User: Here is the target, a carboxymuconolactone decarboxylase family protein from unclassified Sorangiineae, possibly one domain of it: MPIQTGFVVHTAETAPEGSRPFLVGAKEQFGFVPAPMAKMASSPTVLESFLSNLPIFEKSSLSPIEREVVVMAVSVYNGCHYCVPMHTAILKRMDAPEDLINALRDGTRIGNPKLQALAEFTRRVLETRGHTGETALGAFFDAGFNQQSALDVVLGVSVFTLTTYAIRMTDAKLDPAFEAFKWTPVSGR

And the starting design, a 66-residue minibinder: MKKIKFEGAEVAELQAKYDAIVKEVEEFEEKYGDDDDEDAKAVVKYVYQREAYGIYLKYLARKRAQ

How does it sit?

Advisor: The structures and binding outcomes here are all computer predictions, not measurements. The binder lays its second helix across a largely hydrophobic patch, running from target Phe178 past Phe30 to Phe22, with binder Arg64 forming a salt bridge to target Glu48. Its N-terminal loop and first helix reach target Glu28 and Gln29. Each design is compared with the reference, the best so far.

User: Does p.Tyr53Leu cost us any binding?

Advisor: Yes, predicted binding falls sharply. Binder Tyr53, in the second helix, hydrogen-bonds to the backbone of target Phe22 and packs against Gly25, Ala26, Gln29, Phe30, Met37 and Leu51. With leucine, which lacks the ring and hydroxyl, no reliable pose emerges.

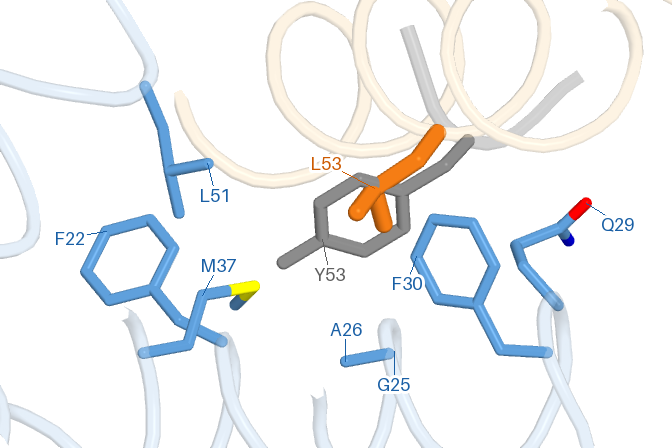
Binder p.Tyr53Leu, old side chain gray and new orange, with target residues including Phe22, Phe30 and Met37 in blue. Here and below, any dashes link polar atoms that lie close in one sampled model; the text counts only contacts that most of the models share.

User: True or false: p.Gln49Phe makes a weaker binder.

Advisor: True, it is predicted to be far weaker. Binder Gln49, a helical turn earlier, touches target Gln29 and Phe30 and hydrogen-bonds to the Gln29 backbone. The variant has no dependable placement; perhaps a ring is too bulky here.

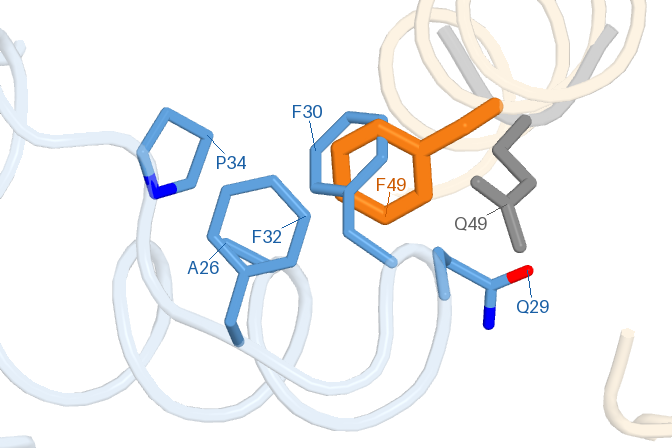
The p.Gln49Phe variant laid onto the earlier pose, near target Gln29 and Phe30.

User: If the reference acquires p.Gln49Leu/p.Tyr53Pro, which way does binding move?

Advisor: Far downward, most likely, with no trustworthy pose. Both side-chain hydrogen bonds become impossible, and proline may distort the helix, but the swaps' effects cannot be separated.

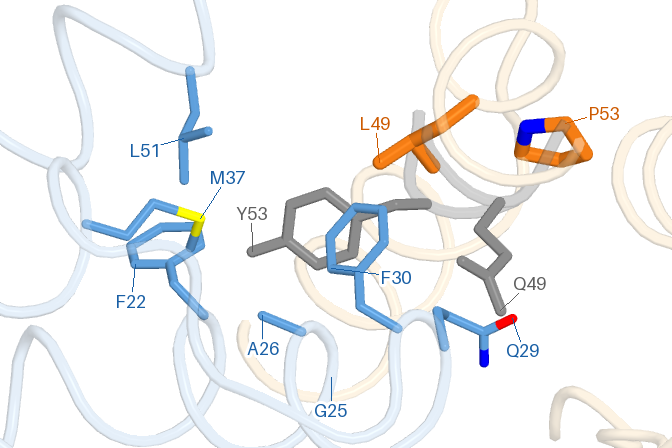
The p.Gln49Leu/p.Tyr53Pro variant laid onto the earlier pose, near target Phe22, Gln29 and Phe30.

User: Is there a binding cost to p.Val47Phe?

Advisor: No, it brings a large predicted gain and becomes the reference. In the second helix, binder Val47 touches only target Arg93, whereas phenylalanine also reaches Ala89, Ile90 and Phe178, apparently filling a hydrophobic recess. Binder Arg50 gains target Met86, although binder Val43 and Val44 give up their original contacts.

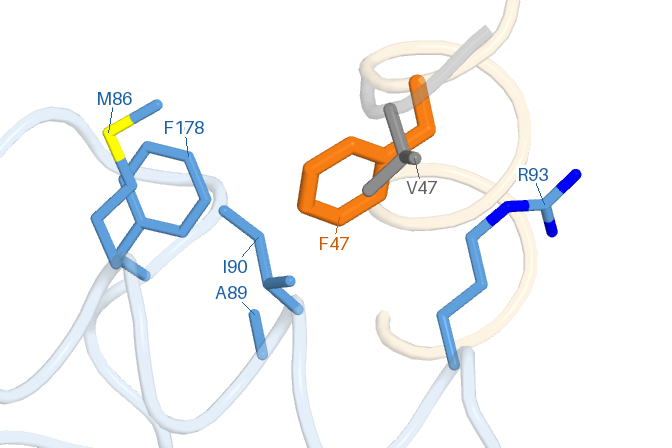
The p.Val47Phe swap beside target Ala89, Ile90, Arg93 and Phe178.

User: True or false: p.Tyr53Lys weakens binding.

Advisor: True, heavily so in the prediction, and no convincing pose remains. A flexible, charged lysine probably suits the mostly nonpolar pocket around target Phe30, Met37 and Leu51 poorly.

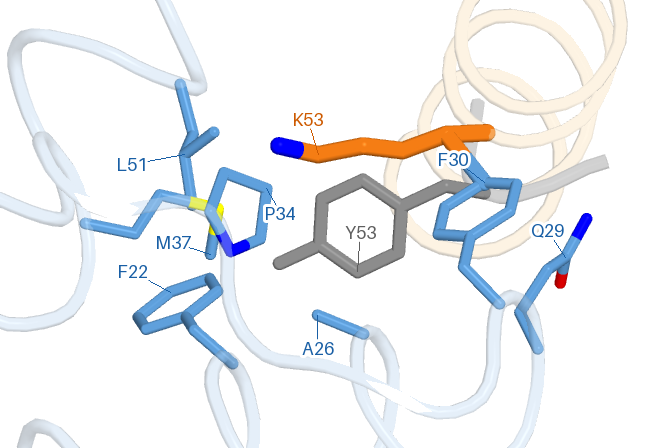
The p.Tyr53Lys swap among target Phe22, Phe30, Met37 and Leu51.

User: Suppose the reference takes p.Tyr53Phe. Where does binding go?

Advisor: Downward, most likely, though less steeply than with lysine. The ring keeps its packing partners but loses the hydrogen bond to target Phe22's backbone, suggesting that ring and hydroxyl both contribute.

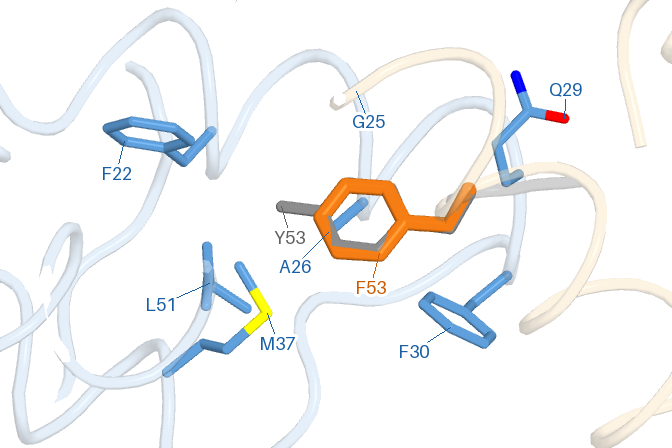
The p.Tyr53Phe swap among target Phe22, Gln29, Phe30 and Met37.

User: Does p.Ile4Leu/p.Arg50Ile cost us anything?

Advisor: Yes, a great deal of predicted binding. In the binder's N-terminal loop, Ile4 rests on target Glu28, while leucine only grazes Gln29. In the second helix, Arg50 spans target Phe30 and Met86, while the shorter isoleucine keeps only Phe30. Either loss could be responsible.

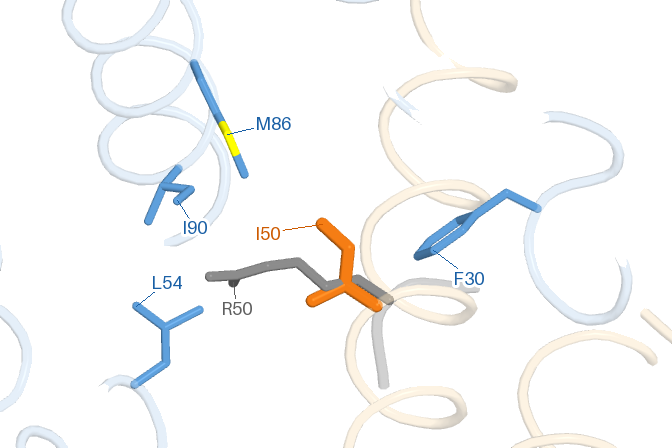
The p.Arg50Ile swap near target Phe30 and Met86.

User: True or false: p.Val43Pro gives a weaker binder.

Advisor: True, it is modelled as weaker. In the reference, binder Val43 leans on target Ala177; proline hardly reaches it. Lacking a backbone amide hydrogen, proline may also unsettle the second helix.

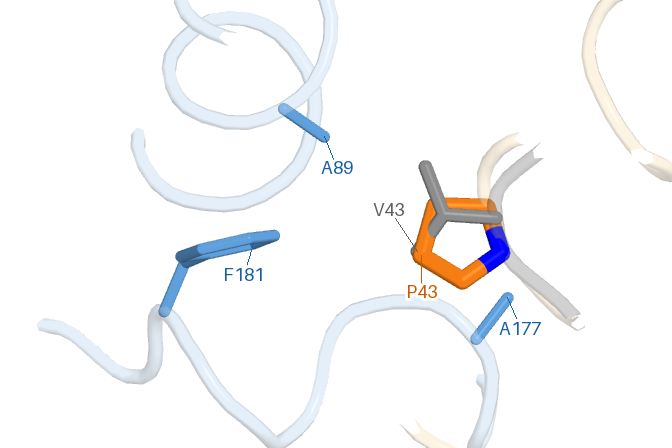
The p.Val43Pro swap near target Ala89, Ala177 and Phe181.

User: With p.Gln49Glu, which way would binding move?

Advisor: Sharply downward, most likely. Glutamate still touches target Gln29 and Phe30, but binder Tyr46 loses target Phe32 and binder Arg50 loses target Met86. A negative charge beside Phe30 may be unwelcome enough to shift the helix.

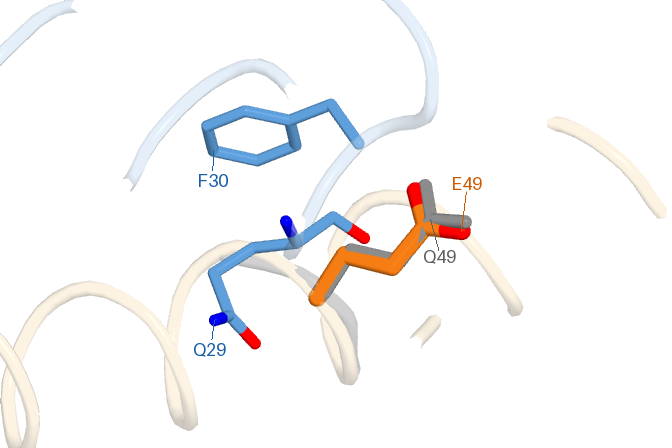
The p.Gln49Glu swap beside target Gln29 and Phe30.

User: Do we lose binding with p.Ala40Glu?

Advisor: No, predicted binding holds about level, and the reference stays. Neither residue at this early position in the binder's second helix makes lasting target contact, which probably explains why the charge is tolerated.

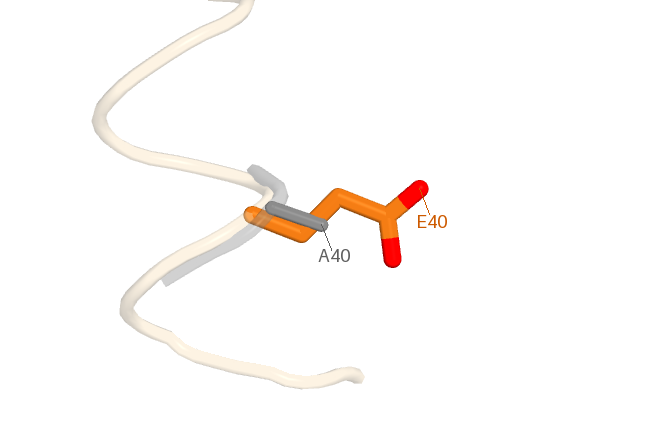
The p.Ala40Glu swap, with no target residue close enough to draw.

User: True or false: p.Tyr18Asn weakens the binder's hold.

Advisor: True, it is predicted to be much weaker. From the first helix, binder Tyr18 both packs against and hydrogen-bonds to target Gln29. Asparagine may be too short to do either, and the complex has no reliable pose.

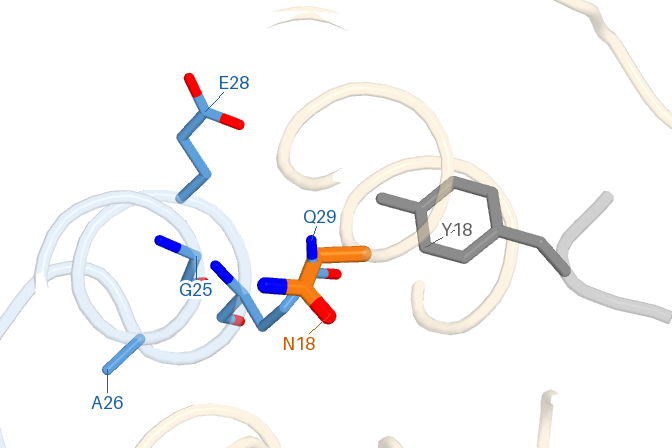
The p.Tyr18Asn variant laid onto the earlier pose, near target Glu28 and Gln29.

User: If the reference picks up p.Tyr46Arg, where does binding head?

Advisor: Far downward, most likely, without a credible pose. Binder Tyr46, in the second helix, nestles among target Phe30, Phe32, Met86 and Phe178. That oily cluster presumably suits a ring better than a positive charge.

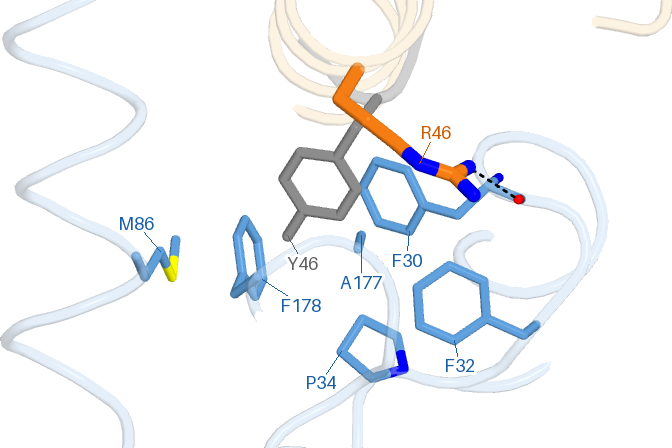
The p.Tyr46Arg swap among target Phe30, Phe32, Met86 and Phe178.

User: Does p.Tyr46Phe/p.Leu57Phe carry a cost?

Advisor: Yes, predicted binding is lost. Binder Phe46 keeps the three target phenylalanines but drops Met86. Farther along the helix, binder Phe57 retains leucine's contacts with target Phe22 and Leu51 and adds Ser52. The missing hydroxyl or the added bulk could be responsible.

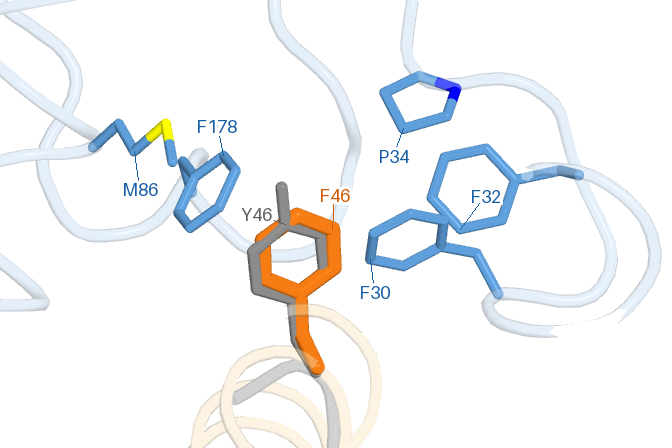
The p.Tyr46Phe swap among target Phe30, Phe32, Met86 and Phe178.

User: True or false: p.Arg50Tyr makes binding weaker.

Advisor: True, as modelled. Tyrosine touches target Phe30 and Met86 just as arginine does, so the contacts leave the decline unexplained.

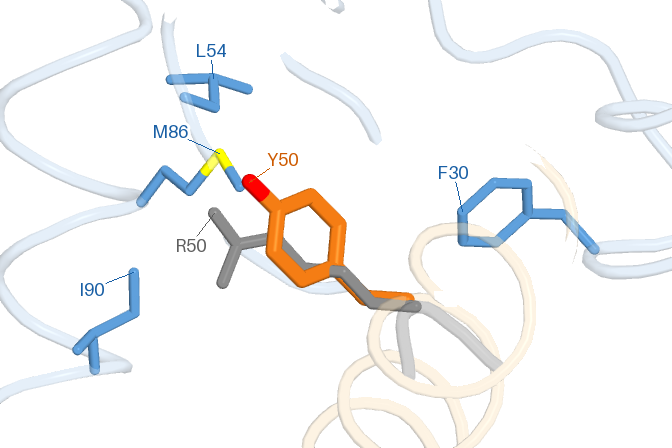
The p.Arg50Tyr swap near target Phe30 and Met86.

User: And if the reference acquires p.Gln49Ala, which direction?

Advisor: Upward, most likely, making this the reference. Alanine still touches target Gln29 and Phe30, and binder Ala42 and Tyr46 gain target Ala177. Glutamine's hydrogen bond is already absent from the previous reference, so trimming it may cost little and let the helix settle. A preference for small, uncharged residues would also fit the phenylalanine and glutamate results.

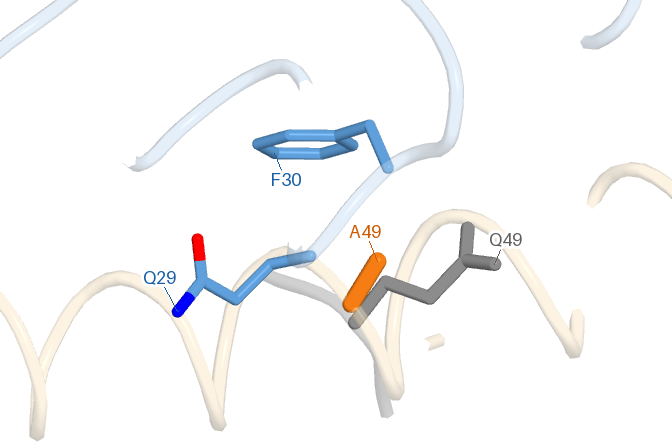
The p.Gln49Ala swap beside target Gln29 and Phe30.

User: Does p.Val11Asn/p.Val44Thr cost any binding?

Advisor: No, predicted binding improves, and both swaps enter the reference. Binder loop position 11 has no persistent target contact either way, and helical position 44 only brushes target Arg93 before and after. Elsewhere, binder Lys2 gains packing on target Glu28 and a backbone hydrogen bond to Gln29, while binder Tyr46 loses target Ala177. The benefit looks indirect, and neither swap can be credited alone.

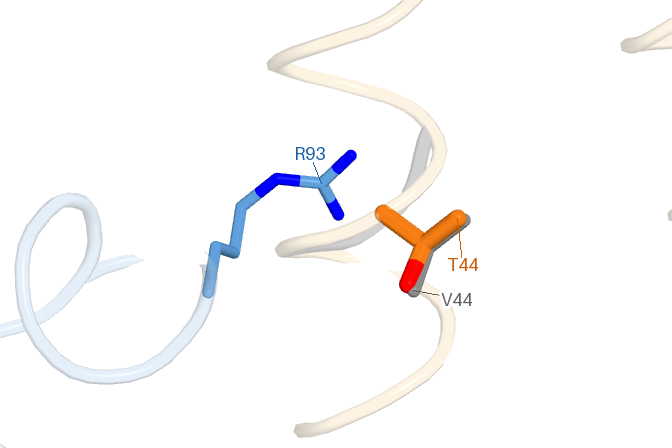
The p.Val44Thr swap near target Arg93.

User: True or false: p.Thr44Tyr/p.Phe47Ile makes a weaker binder.

Advisor: True, far weaker in the prediction. Binder Tyr44 still only skims target Arg93, and Ile47 keeps Arg93 but loses Ala89, Ile90 and Phe178. Binder Tyr48 gains packing and a hydrogen bond with target Arg93, while binder Val43 loses target Ala177. Emptying the recess is the likely cause, judging from valine at 47, though the swaps come together.

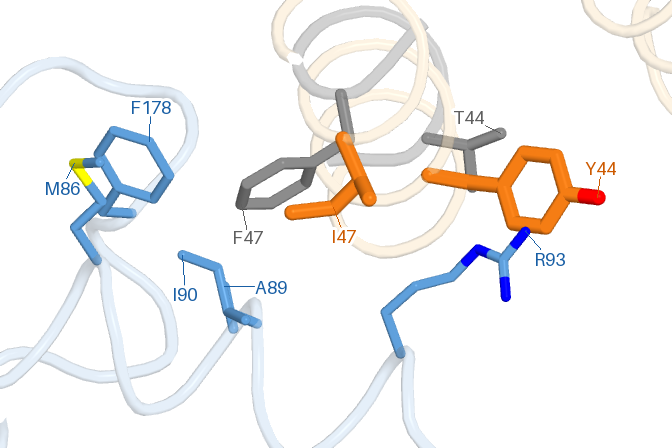
The p.Thr44Tyr/p.Phe47Ile swaps near target Ala89, Ile90, Arg93 and Phe178.

User: Which design is best overall?

Advisor: The one carrying p.Val11Asn/p.Val44Thr/p.Val47Phe/p.Gln49Ala, with a confidently modelled interface and far better predicted binding than the start: MKKIKFEGAENAELQAKYDAIVKEVEEFEEKYGDDDDEDAKAVTKYFYAREAYGIYLKYLARKRAQ

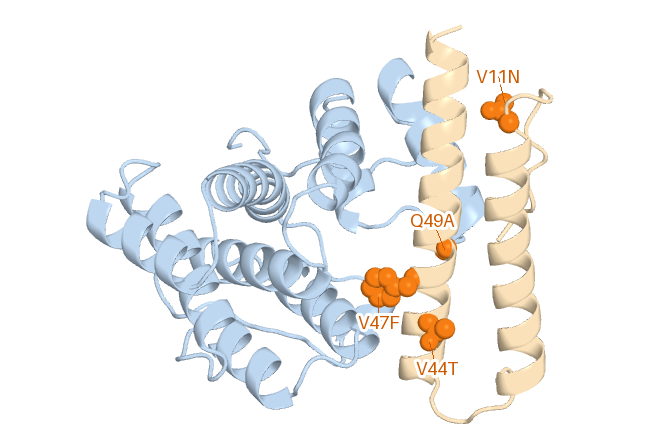
The final complex, target pale blue and binder pale orange, with side chains that differ from the start as orange spheres.

User: What does this target want from a binder?

Advisor: The predictions favor a helix presenting three aromatic residues: Tyr53, its hydroxyl bonded to target Phe22's backbone; Tyr46, in the cluster around target Phe30; and Phe47, against target Ile90 and Phe178. They also favor a small Ala49, Arg50 across target Phe30 and Met86, and Tyr18 reaching target Gln29.

Binder Tyr56, Leu57, Leu60 and Arg64 extend the interface over target Pro21, Phe22 and Glu48, and Lys2 holds target Glu28 and Gln29, though none is swapped alone.

The predictions disfavor positive charge at binder positions 46 and 53, bulk or negative charge at 49, proline at 43, and trading the rings at 18, 47 or 53 for smaller side chains.